Substitutions in a nanobody designed against an Amycolatopsis PD-(D/E)XK nuclease family protein

Target sequence: MTAGTAATADAITGLLTGYTFTWTNEGELAGQLAAVLSAAGIDVRREARLGPRCRIDLLTGRVGIEVKVKGTAEDVARQLQRYAATGAVDELVLATTRAAHRDMPAELGGVPVTVAYLVHLA

Starting nanobody: QVQLVESGGGLVQAGGSLRLSCAASGRGFRILIMGWFRQAPGKERDIVAAISARGSDTYYADSVKGRFTISRDNAKNTVYLQMNSLKPEDTAVYYCNAESVDTRTRTISSSWGQGTQVTVSS

The two are predicted to dock like this:
């Protein structure tokens, strides 16, 4: 596991999928993910602004992490496309509790997308 | 589960200082991060500051940088928020938060204190 300055999307996904989460809402889940990343030595910013009217749940270096507990794959893809268009990220991680989101395209707007399908207890 | 008890709130004049404390208790868990959130009437609960279990990694919201300092005393299992140069805009209920992991199941949980009122008069 690479820790410290810049973690890859694959490293982040591997780390997150090693835990079970107990969130009551999307904001709480984002906080739990931030705690796991911080404990692993990954510097993460919450509610990071990528551009005008464009804010992502978590950002570490140039890897953006969006947390989803609901919504269609199409709506989520559209949102990730907006993030990619900002030029602020080199990789995107979709941290999701929805199995349907696993069908996300592997690249949106020239930015690789990795799906971290999370284990959760509602 | 982790139990959190806040103290140290109160009424203070603008420009003044307060120190909040939050004591954590419980067994069978490892705290990954602790922090402070605040909620003004009619507003969402927002992060103020957070500190890793080791005490070396800290986060501050932009609105409090340079004025607030989060610290941790591991011997007492307590986190503190030193609030200096207080402004009327800092008026809110302040909540202690912990993200912890059950050491047997690797399950992440969020815990919250009861809240302590901070009122800054102009």
């Amino acid at each position: 596991m690479t820790a410290g300055t810049a973690a890859t999307a694959d490293a982040i996904t591997g780390l997150l999928t090693g835990y079970t989460f107990t969130w009551t809402n999307e904001g709480e889940l984002a906080g739990q993910l931030a705690a796991v990343l911080s404990a692993a030595g990954i510097d993460v910013r919450r509610e990071a602004r990528l551009g005008p009217r464009c804010r992502i749940d978590l950002l570490t270096g140039r890897v953006g992490i969006e947390v989803k507990v609901k919504g269609t794959a199409e709506d989520v893809a559209r949102q990730l496309q907006r993030y990619a268009a900002t030029g602020a990220v080199d990789e995107l991680v979709l941290a999701t509790t929805r199995a349907a989101h696993r069908d996300m395209p592997a690249e949106l707007g020239g930015v690789p997308v990795t799906v971290a399908y999370l284990v959760h207890l509602a | 589960q982790v139990q959190l008890v806040e103290s140290g709130g109160g009424l203070v004049q603008a420009g003044g200082s307060l120190r909040l404390s939050c004591a954590a208790s419980g067994r069978g868990f490892r705290i990954l991060i602790m922090g402070w959130f605040r909620q003004a009437p009619g507003k969402e609960r927002d992060i103020v500051a957070a500190i890793s279990a080791r005490g070396s990694d800290t986060y501050y919201a932009d609105s409090v940088k340079g004025r607030f300092t989060i610290s941790r005393d591991n011997a007492k299992n307590t986190v503190y928020l030193q609030m200096n140069s207080l402004k009327p805009e800092d008026t809110a209920v302040y909540y202690c938060n912990a993200e912890s992991v059950d050491t047997r199941t690797r399950t992440i949980s969020s815990s919250w204190g009861q809240g302590t009122q901070v009122t800054v008069s102009s």

The target site comprised a strand (Thr20 to Thr22) with neighbouring Tyr19, a helix face from Glu28 to Ala39, and the following loop through Arg46. All structures and all effects of sequence changes were computed, not measured. Numbering is sequential along each chain, not by an antibody scheme. Every substitution is in the binder, and each mutant was compared with the parent sequence, meaning the best design up to then.

1. The p.Ile33Phe, p.Glu99Leu, p.Ser110Asn mutant lost much of its predicted affinity. In the parent sequence, Ile33 and Glu99 lay against target Ala35, and Ser110 hydrogen-bonded to target Gln32. The mutant could not be placed reliably, so no single substitution could be blamed.

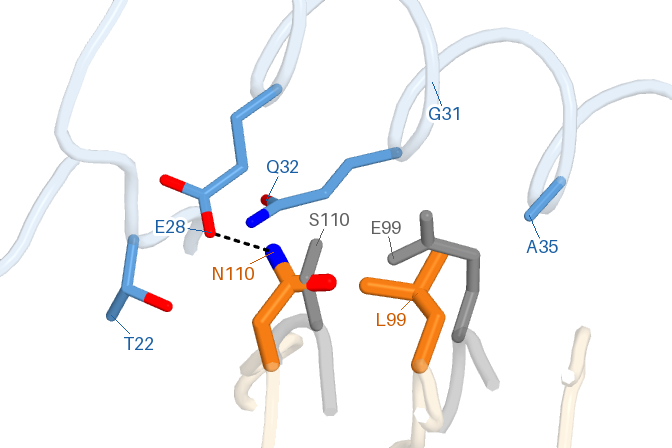
Binder p.Glu99Leu and p.Ser110Asn, old side chains gray and new ones orange, with target Glu28, Gln32 and Ala35 in blue. Each close-up shows one of several predicted models, with close polar atoms joined by dashes; the text follows the consensus of the predictions, so the two can differ.

2. The prediction for p.Ile108Met with p.Ser110Ala was that it probably made a worse binder. Met108 kept the same neighbours, target Tyr19, Phe21, Gln32 and Val36, but lost a backbone hydrogen bond with target Thr22. Ala110 had no hydroxyl to offer target Gln32. Either loss could have mattered.

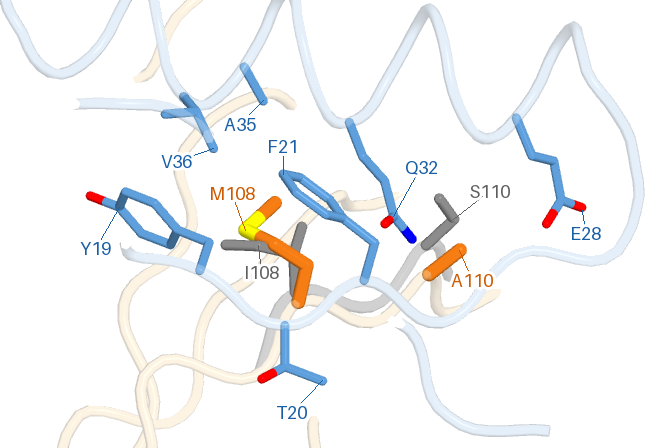
Binder p.Ile108Met and p.Ser110Ala with target Tyr19, Phe21, Glu28 and Gln32.

3. The p.Glu99Thr, p.Arg106Val, p.Ser110His mutant showed sharply reduced binding in the model. Arg106 had paired its backbone with target Thr20, while Glu99 and Ser110 had met the target helix. No dependable complex emerged to explain the drop.

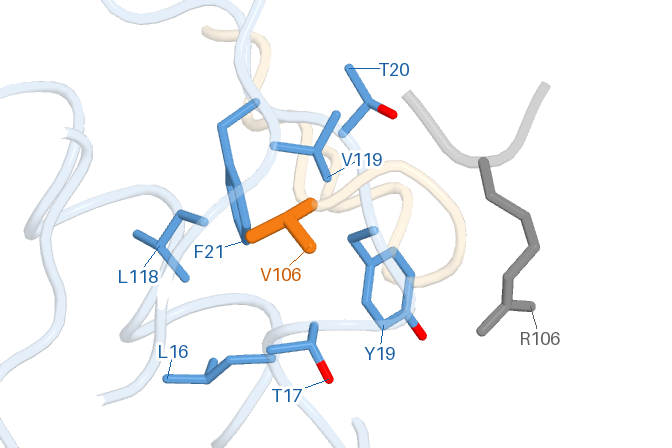
Binder p.Arg106Val, laid onto the parent pose, near target Tyr19, Thr20 and Phe21.

4. With p.Ile33Val, predicted binding improved. This CDR1 residue rested on target Ala35 both before and after losing one carbon, so the contacts did not explain the gain. The mutant became the parent sequence.

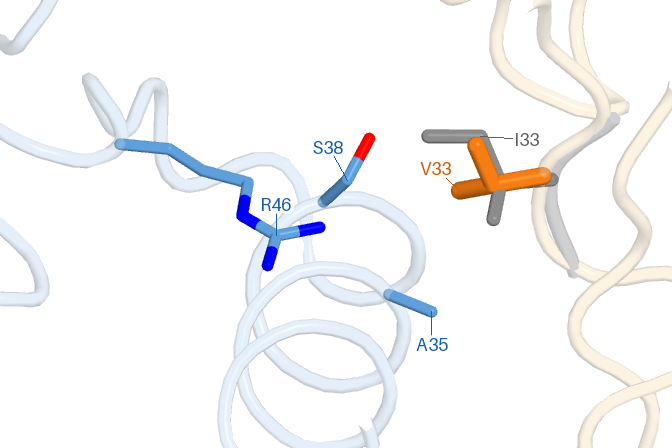
Binder p.Ile33Val with target Ala35, Ser38 and Arg46.

5. The p.Asp57Ser, p.Glu99Ile, p.Ile108Val mutant lost predicted affinity. Ser57 removed a negative charge near target Asp43, and Ile99 covered the same helix residues as the glutamate had. Val108, however, lost target Val36 and the hydrogen bonds to target Thr22, and binder Arg106 and Thr107 each lost a contact. Loosening CDR3 may have outweighed gains elsewhere, including a salt bridge from binder Asp62 to target Arg55.

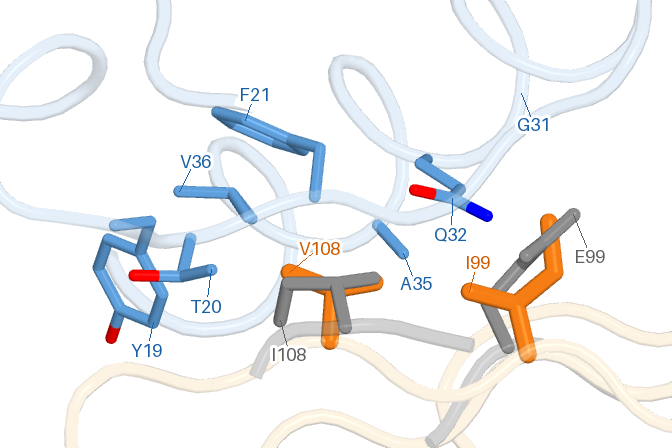
Binder p.Ile108Val and p.Glu99Ile with target Tyr19, Phe21, Gln32 and Ala35.

6. Together, p.Arg54Ile, p.Gly55Thr and p.Ile108Val were predicted to make a better binder. In CDR2, Arg54 had only grazed the target, whereas Ile54 settled against target Ala39, a suitable nonpolar partner. Thr55 brushed the same area, and binder Asp57 no longer sat close to target Asp43. Val108 again lost target Val36 but this time kept its backbone bonds. The credit could not be divided, and all three entered the parent sequence.

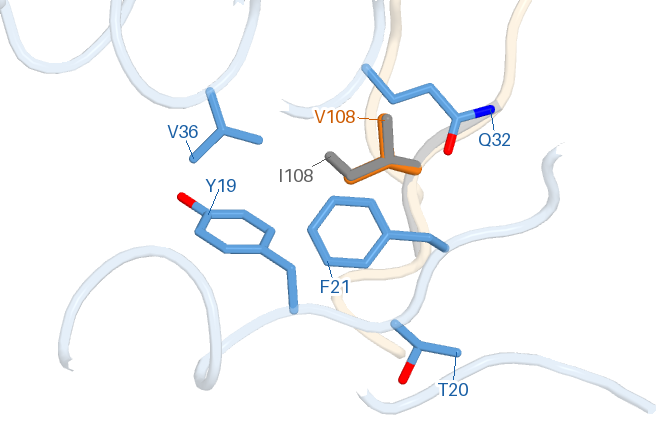
Binder p.Ile108Val with target Tyr19, Phe21, Gln32 and Val36.

7. The p.Arg106Lys mutant showed essentially unchanged computed binding. Lysine kept the contact with target Tyr19 and the backbone pairing with target Thr20. It lost the hydrogen bond to the backbone of target Gly18, which suggested that this bond contributed little. Arg106 was retained.

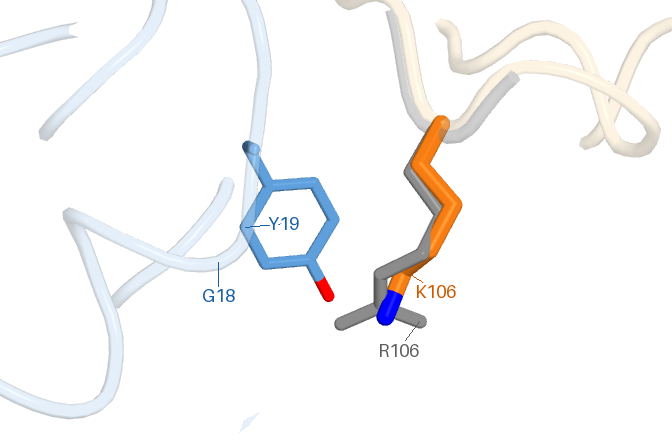
Binder p.Arg106Lys beside target Gly18 and Tyr19.

8. As for p.Val33Glu with p.Asp57Ser, modelled binding improved. Glu33 still lay on target Ala35 and added a salt bridge to target Arg46. Ser57 hydrogen-bonded to target Asp43, which an aspartate would tend to repel. Binder Thr55, Tyr59 and Glu99 gained contacts, while Leu32 lost some. Better polar matching to the target loop probably helped, and both substitutions were carried forward.

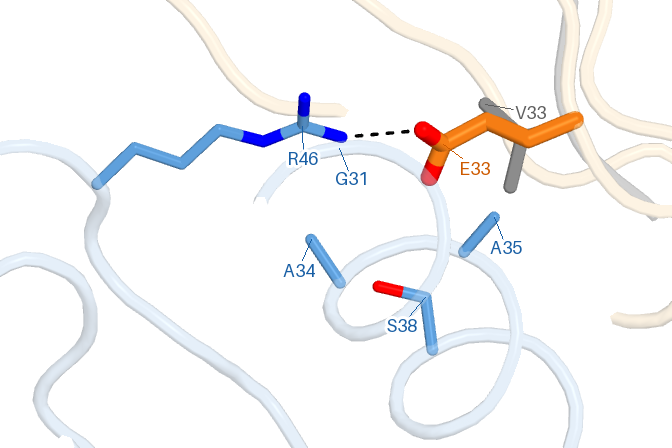
Binder p.Val33Glu with target Ala35, Ser38 and Arg46.

9. The p.Thr55Ser mutant lost a great deal of predicted affinity. Thr55 had leaned on target Ala39, but serine, one methyl group smaller, made no lasting contact. The binder shifted, separating its Ile54 from target Ala39 and its framework Ile47 from target Arg46. That methyl apparently helped seat CDR2.

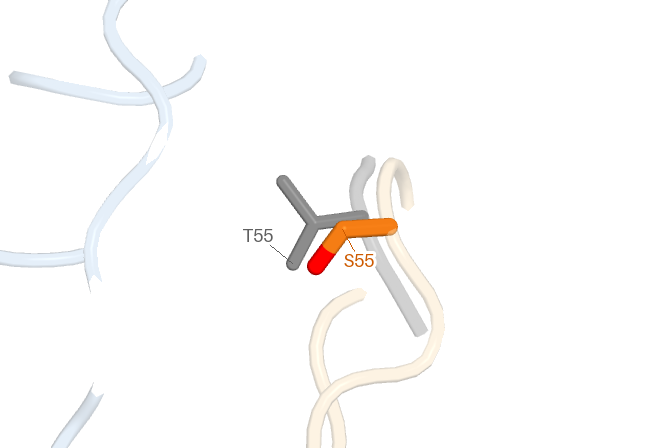
Binder p.Thr55Ser, with the old binder laid onto the new pose and no target residue near enough to draw.

10. For p.Tyr59Asn with p.Thr107Glu, the computed verdict was probably a worse binder. Tyr59 had lain along target Arg45 and Arg46 and hydrogen-bonded to the latter's backbone, while the shorter asparagine hardly reached them. Position 107 traded target Thr20 for Thr22, and binder Ser109 lost its hydrogen bond to that residue. Either substitution could have been responsible.

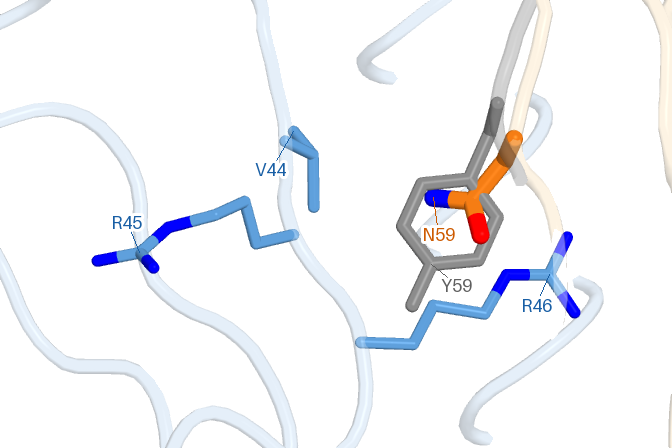
Binder p.Tyr59Asn with target Val44, Arg45 and Arg46.

11. The p.Leu32Lys, p.Ser57Glu, p.Ser110Asp mutant showed greatly reduced predicted binding. The old residues had met target Val36, Asp43 and Glu28, respectively. A charge against a hydrophobic side chain and two acids facing acids were plausible causes, though there was no trustworthy pose to check.

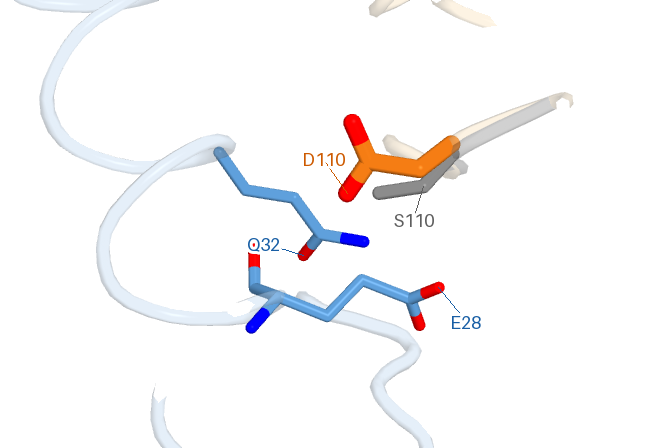
Binder p.Ser110Asp, laid onto the parent pose, near target Glu28 and Gln32.

12. With p.Glu33Arg and p.Glu99Asp, expected binding suffered badly. Arg33 gained a hydrogen bond to the backbone of target Gly31, but put a positive charge beside target Arg46 where the salt bridge had been. The shorter Asp99 no longer reached target Gly31. Repulsion was a likely contributor, although it was not tested alone.

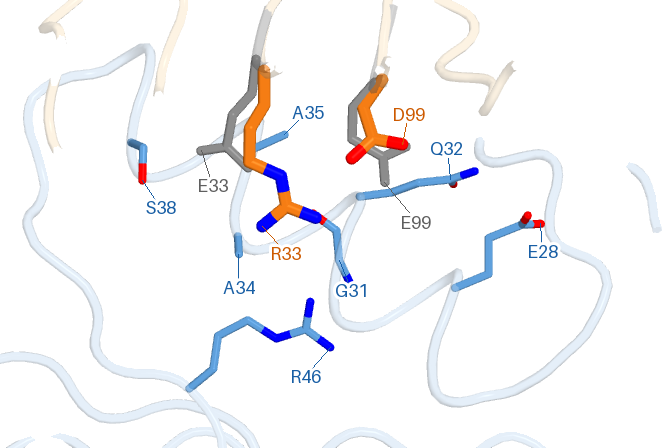
Binder p.Glu33Arg and p.Glu99Asp with target Gly31, Gln32, Ala35 and Arg46.

13. The p.Thr55Leu, p.Glu99Tyr, p.Ser110Asn mutant took a large loss in modelled affinity. Leu55 left target Ala39 for Ser38, Gly41 and Asp43. Tyr99 kept the helix contacts, and Asn110 added a hydrogen bond to target Glu28. Meanwhile, binder Glu33 came off target Ala35, and binder Ile47 and Tyr59 stopped pressing against target Arg46. The larger side chains may have disturbed the surrounding fit.

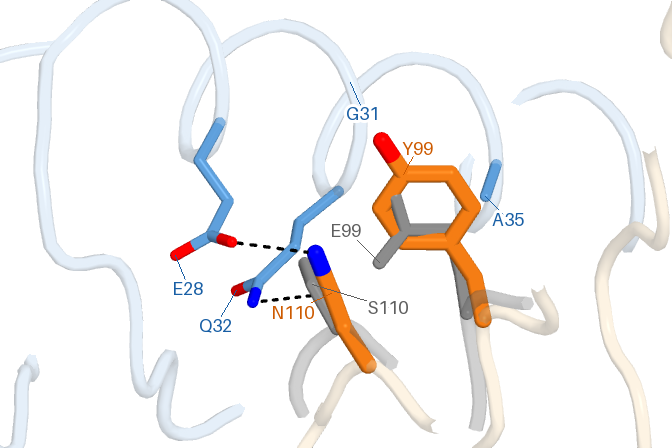
Binder p.Glu99Tyr and p.Ser110Asn with target Glu28, Gly31, Gln32 and Ala35.

14. Combining p.Leu32Phe, p.Ile54His and p.Ser57Asp was predicted to give a far worse binder. Phe32 left target Val36 for nearby helix residues, His54 moved from target Ala39 to Ser38, and Asp57 lacked the bond to target Asp43. The whole binder shifted, bringing its Glu99 near the like-charged target Glu28 and costing its Val108 a backbone bond with target Thr22.

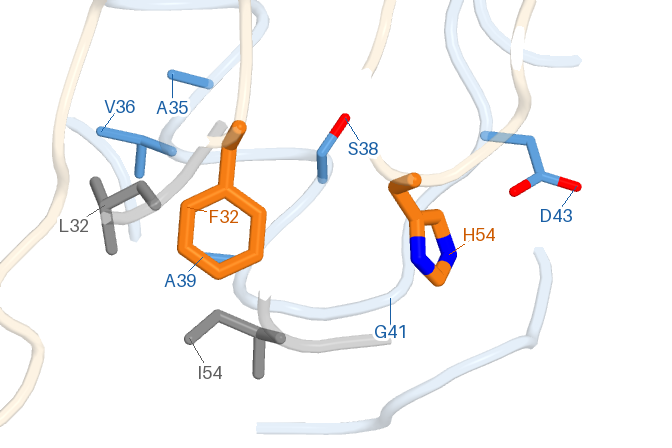
Binder p.Leu32Phe and p.Ile54His with target Ala35, Val36, Ser38 and Ala39.

15. The p.Ser57His, p.Val108Tyr mutant showed much weaker computed binding. Ser57 had bonded to target Asp43, and Val108 had nestled among target Tyr19, Phe21 and Gln32. Tyrosine may have been too large for that space, but the mutant's placement was too uncertain to tell.

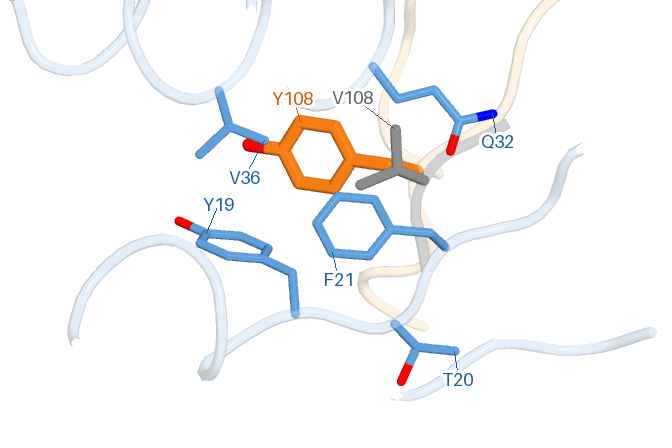
Binder p.Val108Tyr with target Tyr19, Phe21, Gln32 and Val36.

16. As for p.Leu32Phe, p.Ser52Thr and p.Val108Tyr, predicted binding suffered heavily. Leu32 had rested on target Val36, while Ser52 had only skimmed target Ser38 and Ala39. Again no reliable complex appeared, consistent with crowding at binder position 108, although the tyrosine was never tried alone.

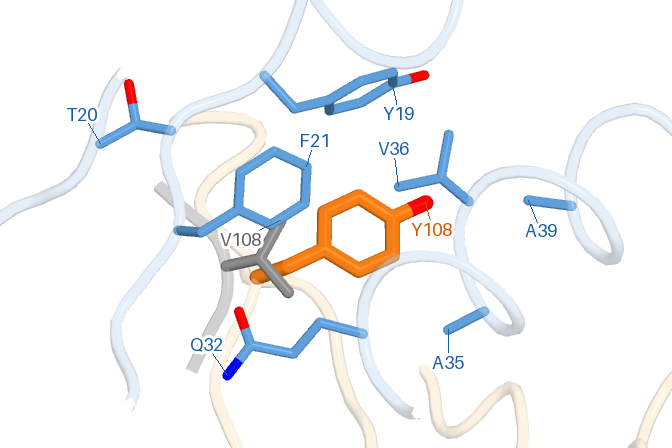
Binder p.Val108Tyr with target Tyr19, Phe21, Gln32, Val36 and Ala39.

The best design was mutant 8, which carried p.Ile33Glu, p.Arg54Ile, p.Gly55Thr, p.Asp57Ser and p.Ile108Val relative to the start. Its interface was confidently modelled, and its predicted binding was far better than the starting nanobody's.

Final sequence: QVQLVESGGGLVQAGGSLRLSCAASGRGFRILEMGWFRQAPGKERDIVAAISAITSSTYYADSVKGRFTISRDNAKNTVYLQMNSLKPEDTAVYYCNAESVDTRTRTVSSSWGQGTQVTVSS

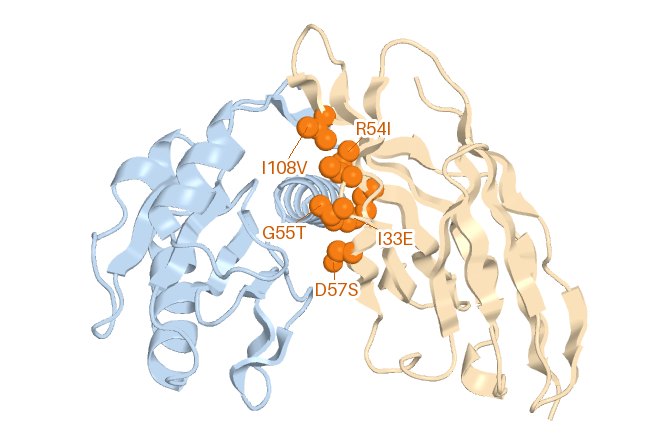
The final complex, with the target pale blue, the binder pale orange and side chains that differ from the start as orange spheres.

Overall, the predictions favored a CDR3 whose backbone paired with target Thr20 and Thr22 through binder positions 106 and 108. Arginine or lysine served at 106, and valine or isoleucine at 108. Along the target helix, the favored design kept binder Leu32 on Val36, Glu99 across Gly31, Gln32 and Ala35, and hydrogen bonds from binder Ser110 and Trp112 to target Gln32 and Glu28.

Further along, they favored binder Ile54 and Thr55 against target Ala39, with the threonine's methyl supported by a single substitution. The target loop suited complementary partners: an acid at binder position 33 for Arg46, a small hydroxyl at 57 for Asp43, and tyrosine at 59 along Arg45 and Arg46. The predictions disfavored serine at 55 and, on evidence from combined substitutions only, like charges across the interface, aromatic bulk at 32 or 108, and replacement of binder Glu99 or Ser110.